Designing a minibinder against acylphosphatase

The starting design is a 71-residue minibinder that lays two helices across its target, an acylphosphatase from Pezizomycotina. Every structure and binding outcome here is a computational prediction, with no experimental measurement behind it.

Target: MSNLKRIAFTVHGTVQGVGFRAFVQRKASHYGITGYVKNTSDGKVAGEAQGDPDSLKKLTADLNSGPRSAHVVKVETKELQPKEGERSFEA

Starting design: SEEDDEGLDPEDRRYKEELAQEMVREMKEKYRQYQEQGGSEALMRRFDRELDEYIARARRELREFRRRRHQ

Here is the predicted structure of the unmutated complex.
């Protein structure tokens, strides 16, 4: 039985304009994680991710690393209630 | 809609990277300090403001560096 966990995340740093959303979508899809990622108006990258706890740990490590041109200072996460029926990760 | 480094020559790119690396070093140290002080919501909002201000300053420094080089 799958044990889905859902998190909200916010990535702080020089993180927009560096391919961050495409990076997150690729990693999330690879891990079987559903959710979304967006650029915020105040210069951050934020979204929600849902999957098994081990996959979310991998995604969180990737958020802290970022793509080559990104410089991540911190990643905030918050646990959320899982959603049913979500099938993709949208960028 | 994603920005990239297409408009930067190699020297501009190296300077941008140097600014970003210094920012990460300084701001990660400040983050640890605020967490050691308890990491309250108020402290984290203060940290977020300081980070936003640092990034804004670094972007201005890059623009000024490029302006001088391309006069």
């Amino acid at each position: 039985m799958s044990n889905l966990k859902r998190i909200a995340f916010t990535v702080h740093g020089t993180v927009q304009g560096v391919g961050f959303r495409a990076f997150v979508q690729r990693k999330a899809s690879h891990y079987g994680i559903t959710g979304y990622v967006k650029n915020t108006s105040d210069g951050k990258v934020a979204g929600e991710a849902q999957g098994d706890p081990d996959s979310l740990k991998k995604l969180t490590a990737d958020l802290n690393s970022g793509p080559r041109s990104a410089h991540v200072v911190k990643v905030e996460t918050k646990e959320l209630q899982p959603k049913e029926g979500e099938r993709s990760f949208e960028a | 809609s994603e920005e990239d480094d297409e408009g930067l020559d190699p020297e501009d790119r190296r300077y941008k990277e140097e600014l970003a690396q210094e920012m990460v070093r300084e701001m990660k140290e400040k983050y640890r300090q605020y967490q050691e002080q308890g990491g309250s919501e108020a402290l984290m909002r203060r940290f977020d403001r300081e980070l936003d201000e640092y990034i804004a300053r670094a972007r201005r420094e890059l623009r000024e560096f490029r302006r001088r080089r391309h006069q």

The binder's first helix follows a target strand, with Glu17, Ala20 and Val24 at His71, Met23, Met27 and Lys28 at Val73, and Tyr31 at Lys74. From the second helix, Phe47, Leu51 and Ile55 cover the target's Val73, Lys74 and the neighbouring strand from His12 to Thr14. The binder's Asp48 and Asp52 form salt bridges with target lysines.

1. The binder's Val24 rests against the target's His71. What is the predicted binding outcome of Val24 to Thr? Result: a reduction, so the starting design stays. The mutant cannot be placed confidently on the target. Threonine has nearly valine's shape but trades a methyl for a hydroxyl, which may be costly in these surroundings.

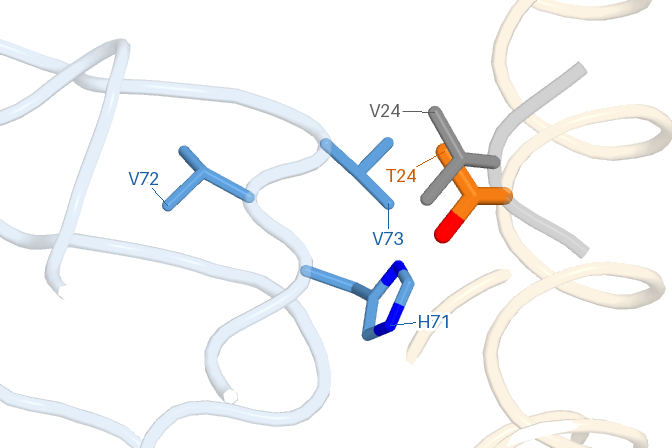
Val24 to Thr near the target's His71, Val72 and Val73, with the old side chain gray, the new one orange and target residues blue. Throughout, dashed lines are the polar contacts of just the one model drawn; the text goes by what most predictions agree on, which may be fewer bonds.

2. The binder's Asp48 pairs with the target's Lys74, close to the like-charged Glu76, and its Asp52 pairs with the target's Lys44. Do Asp48 to Glu and Asp52 to Lys bring about stronger predicted binding than the starting design's? Result: no, it weakens. No reliable pose emerges. Lys52 would face another positive charge, and the longer Glu48 might fit its partner less well, but their effects cannot be separated.

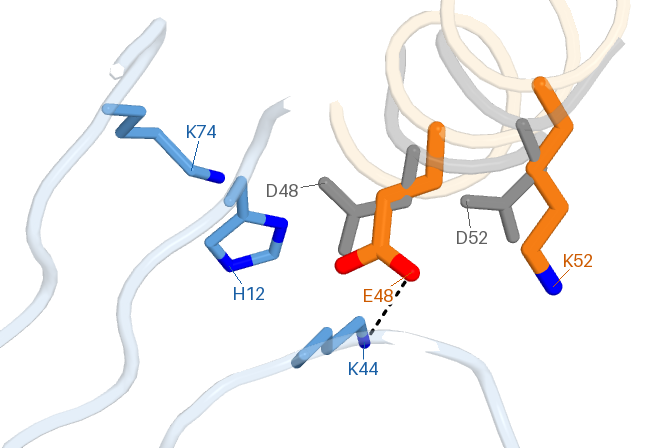
Asp48 to Glu and Asp52 to Lys, with the target's His12, Lys44 and Lys74.

3. The binder's Glu17 hydrogen-bonds to the target's His71. Does Glu17 to Leu give better predicted affinity? Result: no, far poorer. The mutant's position on the target is uncertain. Leucine's side chain cannot form a hydrogen bond, which suggests that this histidine needs a polar partner here.

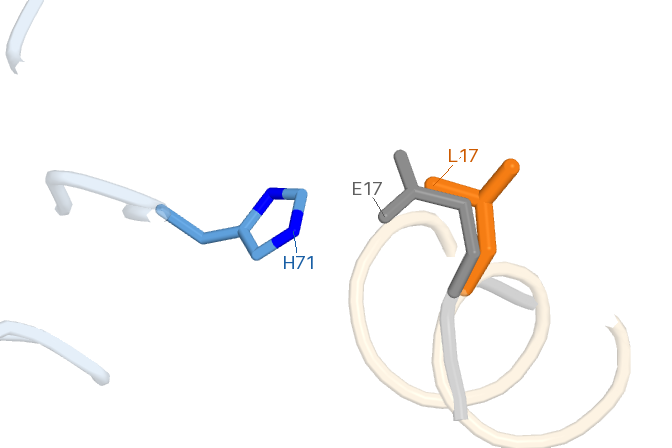
Glu17 to Leu beside the target's His71, with the mutant laid onto the earlier pose.

4. The binder's Tyr31 lies against the target's Lys74. If we change Tyr31 to Gly, do we lose predicted affinity? Result: yes, it falls. The model finds no dependable placement. Glycine removes the ring that covers the lysine's hydrocarbon stem and also tends to loosen a helix, and either could contribute.

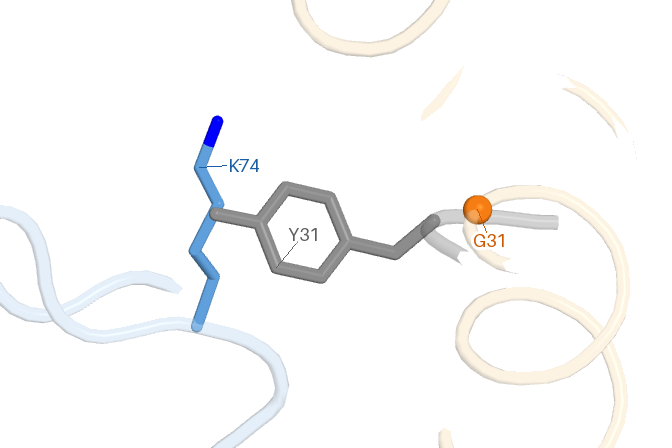
Tyr31 to Gly beside the target's Lys74.

5. Tyr31 is still in place against the target's Lys74. Is the Tyr31 to Trp mutant predicted to be a stronger or weaker binder than the starting design? Result: weaker. Its pose is also unresolved. Since both removing and enlarging the ring cost something, tyrosine's particular size, or perhaps its hydroxyl, seems to suit the spot.

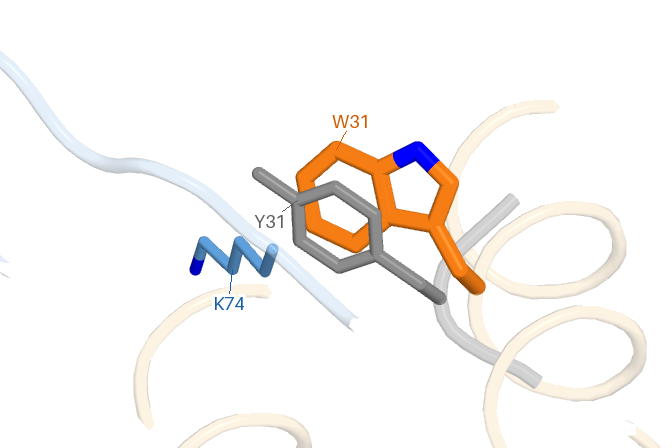
Tyr31 to Trp beside the target's Lys74.

6. The binder's Leu51 touches both His12 and Val73 of the target. What is the computed binding outcome of Leu51 to Ala? Result: a large reduction. No trustworthy complex is obtained. Leucine spans two target strands, and alanine's lone methyl probably leaves a hollow in the middle of the interface.

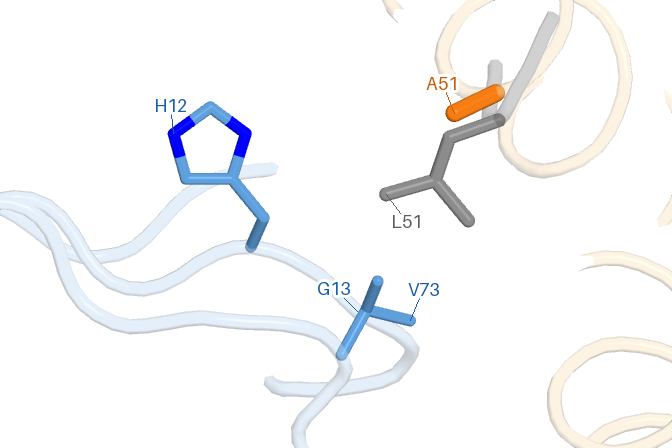
Leu51 to Ala, with the target's His12, Gly13 and Val73.

7. The binder's Ala20 sits against the target's His71. Does Ala20 to Glu bring about stronger predicted binding than the starting design's? Result: yes, far stronger, and this mutant becomes the best design so far. Glu20 still touches His71 and now reaches the target's Thr14, packing against it and forming a hydrogen bond. The binder's Val24 also gains contact with the target's Val73. The longer side chain probably fills space that alanine left open, while its carboxylate suits the polar residues there.

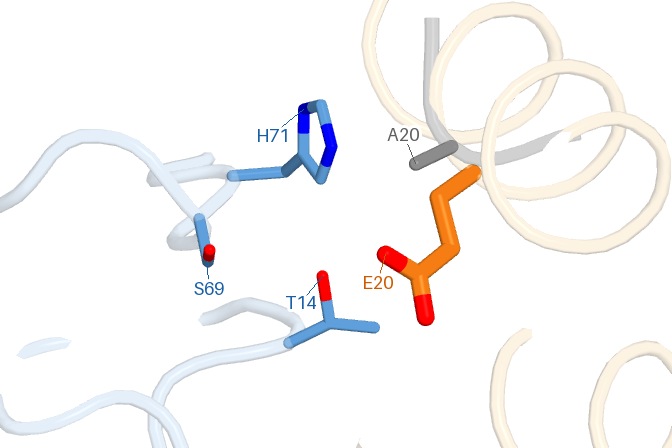
Ala20 to Glu among the target's Thr14, Ser69 and His71.

8. With Glu20 carried forward, the binder's Val24 lies against the target's Val73, while Ser1, in the opening loop, has no steady contact. Do Ser1 to Asp and Val24 to Thr give better predicted affinity than the best design so far? Result: yes, and both edits are kept. Asp1 touches the target's Gly19 and Arg21, forms a salt bridge with Arg21, and hydrogen-bonds to that residue's backbone and to Asn39. Thr24 only grazes the target's His71, Val72 and Val73. An acid suits the arginine, and Thr24 alone was unfavourable earlier, but that was before Glu20, so neither edit can be given the credit.

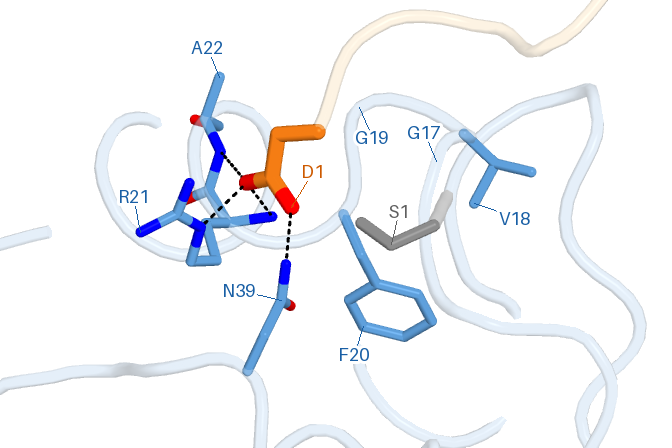
Ser1 to Asp by the target's Gly19, Arg21 and Asn39, with the old binder laid onto the new pose.

9. The binder's Leu51 covers the target's His12 and Val73, and its Ile55 covers Gly13 and Thr14. If we change Leu51 to Ala and Ile55 to Glu, do we lose predicted affinity? Result: yes, it falls sharply. The mutant has no convincing pose. Ala51 was already very costly alone, so the effect of putting a charge at position 55 remains unknown.

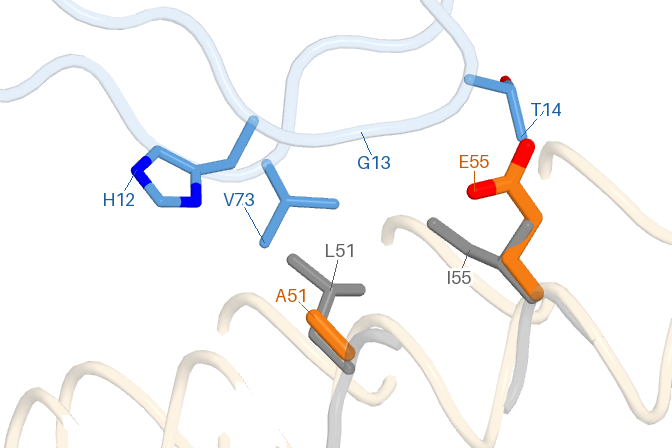
Leu51 to Ala and Ile55 to Glu, laid onto the earlier pose, with the target's His12, Gly13, Thr14 and Val73.

10. The binder's Glu3 brushes the target loop from Gly17 to Gly19, and Leu51 still meets the target's His12 and Val73. Is a mutant with Glu3 to Asp and Leu51 to Ala predicted to bind more strongly or more weakly than the best design so far? Result: much more weakly. Its placement is uncertain. Every mutant with Ala51 has fared this way, which points to the missing leucine and says little about Asp3.

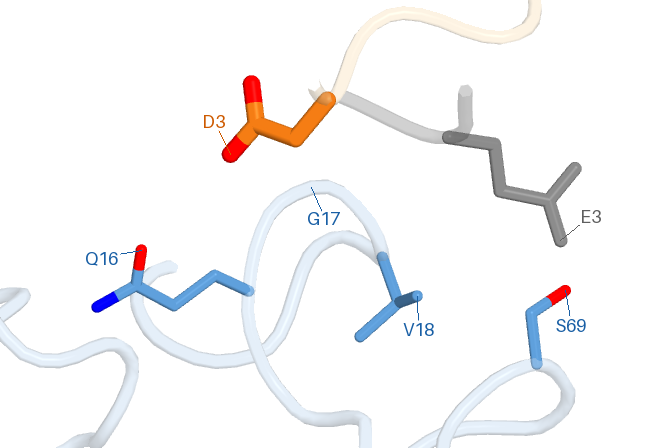
Glu3 to Asp near the target's Gln16, Gly17, Val18 and Ser69, with the mutant laid onto the earlier pose.

11. The binder's Tyr31 and Phe47 both lie against the target's Lys74, and Phe47 also covers Val73. What is the predicted binding outcome of Tyr31 to Glu with Phe47 to Asp? Result: a large reduction. The model cannot settle on a pose. Acids might seem good partners for a lysine, but the rings probably serve to bury its stem and the adjacent valine, which small charged groups do poorly. How the loss divides between the edits is unknown.

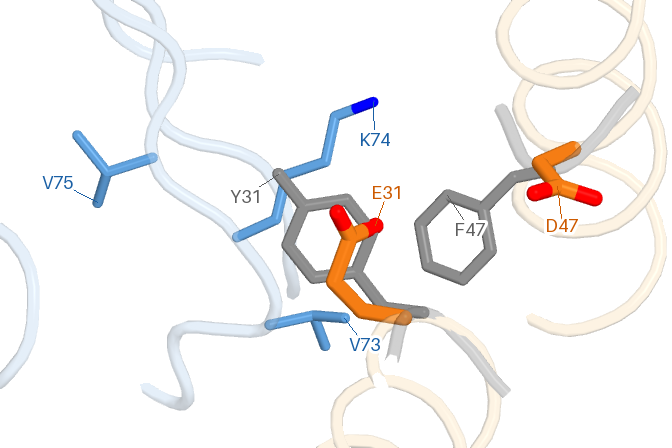
Tyr31 to Glu and Phe47 to Asp, laid onto the earlier pose, with the target's Val73, Lys74 and Val75.

12. Neither the binder's Ser40, in the loop between the helices, nor Ala58, in the second helix, has steady contact with the target. Do Ser40 to Thr and Ala58 to Met bring about stronger predicted binding than that of the best design so far? Result: yes, and both are carried forward. Thr40 stays clear of the target, while Met58 just reaches its Thr14. Methionine may extend the nonpolar surface beside Ile55, but so light a contact explains little, and neither edit is tested alone.

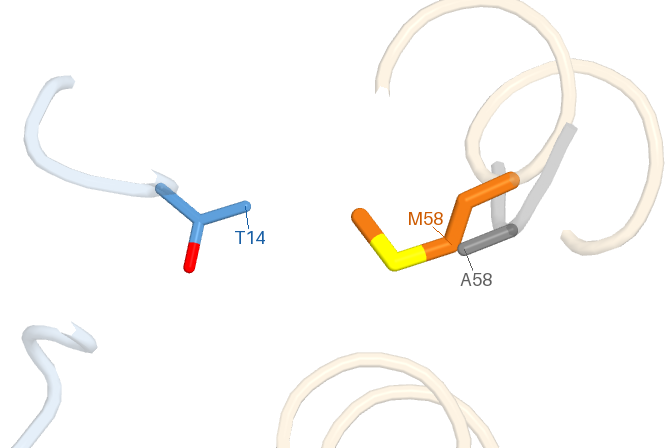
Ala58 to Met near the target's Thr14.

13. The binder's Met44, in the second helix, lightly touches the target's Lys74. Does Met44 to Gln give better predicted affinity than the best design so far? Result: no, about equal, so Met44 stays. Gln44 hydrogen-bonds to Lys74. A bond at the edge of an interface competes with water, which may be why it brings no clear gain.

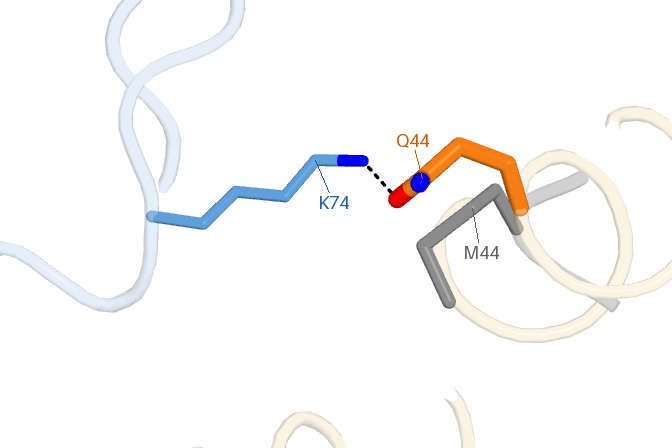
Met44 to Gln beside the target's Lys74.

14. The binder's Gln21, in the first helix, skims the target's His71. If we change Gln21 to Glu, do we lose predicted affinity? Result: no, affinity holds about level, and the edit is not adopted. Glu21 makes the same faint contact, probably too peripheral for the added charge to matter.

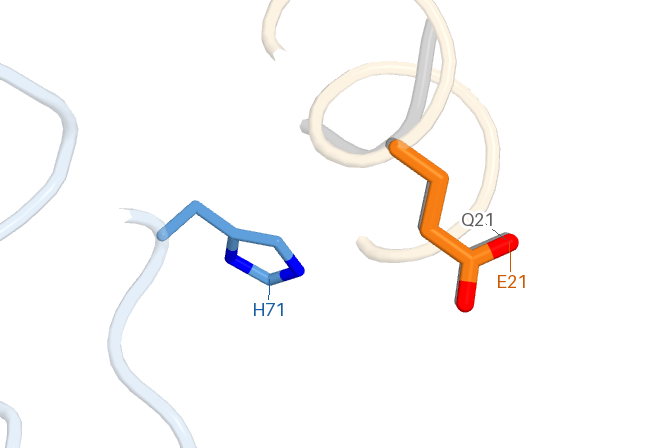
Gln21 to Glu near the target's His71.

15. The binder's Gln37, late in the first helix, has no steady target contact. Is the Gln37 to Met mutant predicted to be a stronger or weaker binder than the best design so far? Result: neither, it is about on par, and Gln37 stays. Met37 also misses the target, so its nonpolar side chain apparently has nothing there to cover.

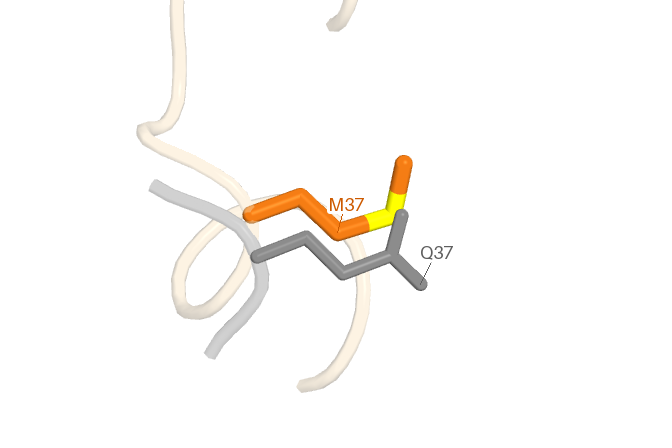
Gln37 to Met, with no target residue close enough to draw.

16. The binder's Asp1 forms a salt bridge with the target's Arg21. What is the computed binding outcome of Asp1 to Glu? Result: no meaningful shift, and Asp1 is retained. Glu1 has no steady contact, and the binder's Leu51 loses its contact with the target's His12. That these losses cost so little suggests the salt bridge is dispensable, and cautions against crediting it for the gain in mutant 8.

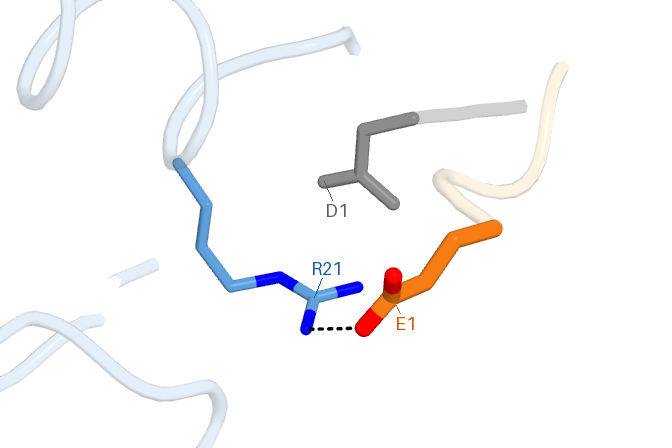
Asp1 to Glu near the target's Arg21, with the old binder laid onto the new pose.

17. The binder's Glu22, in the first helix, makes no steady contact with the target. Does Glu22 to Arg bring about stronger predicted binding? Result: no, it about matches the best design so far, which stays. Arg22 does not engage the target either, so the reversed charge is probably too remote to matter.

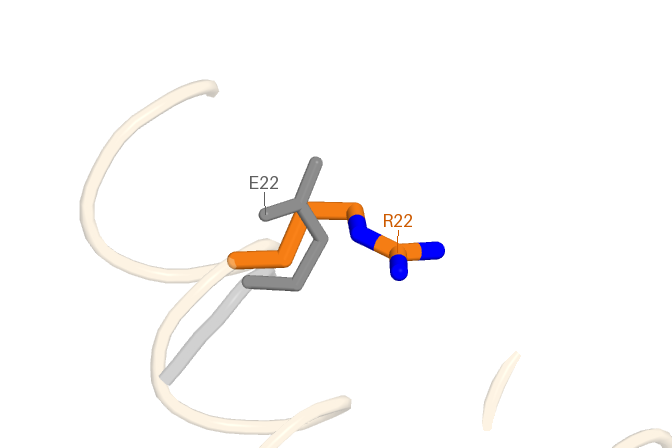
Glu22 to Arg, with no target residue near enough to be shown.

The best design overall is mutant 12, which carries Ser1 to Asp, Ala20 to Glu, Val24 to Thr, Ser40 to Thr and Ala58 to Met. Its interface is modelled with confidence, and it is predicted to bind far better than the starting design.

Final design: DEEDDEGLDPEDRRYKEELEQEMTREMKEKYRQYQEQGGTEALMRRFDRELDEYIARMRRELREFRRRRHQ

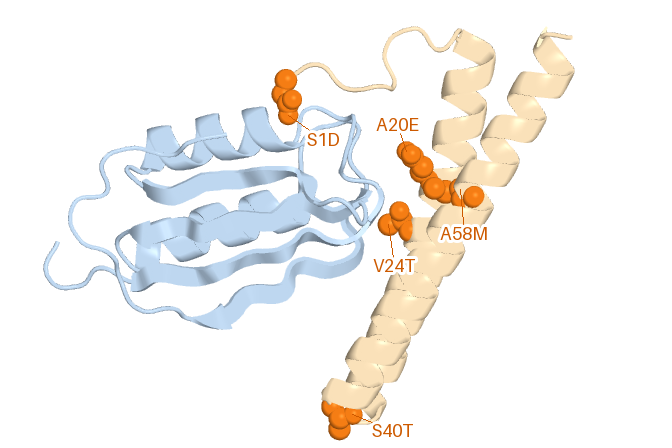
The final complex, with the target pale blue, the binder pale orange and the side chains that differ from the start as orange spheres.

The predictions favor a binder that covers the target's Val73 and the stem of Lys74 with bulky, mostly nonpolar side chains. Leucine at binder position 51 has the clearest support, and tyrosine at 31 does better than glycine or tryptophan. Met23, Met27, Phe47 and Ile55 complete the nonpolar surface, though none is tested alone. Around the target's His71 and Thr14, the predictions favor glutamate at binder positions 17 and 20. Glu20 gives the largest single gain and still packs against both residues in the final model, although its hydrogen bond is no longer seen. Asp48 and Asp52, which pair with the target's Lys74 and Lys44, are supported only as a pair.

The changes to avoid are shrinking Leu51, making position 17 nonpolar and replacing both rings at 31 and 47 with acids. Thr24 is favored only in the company of Glu20 and Asp1. The salt bridge to the target's Arg21 appears optional, and the edits tried at binder positions 21, 22, 37 and 44 make little predicted difference.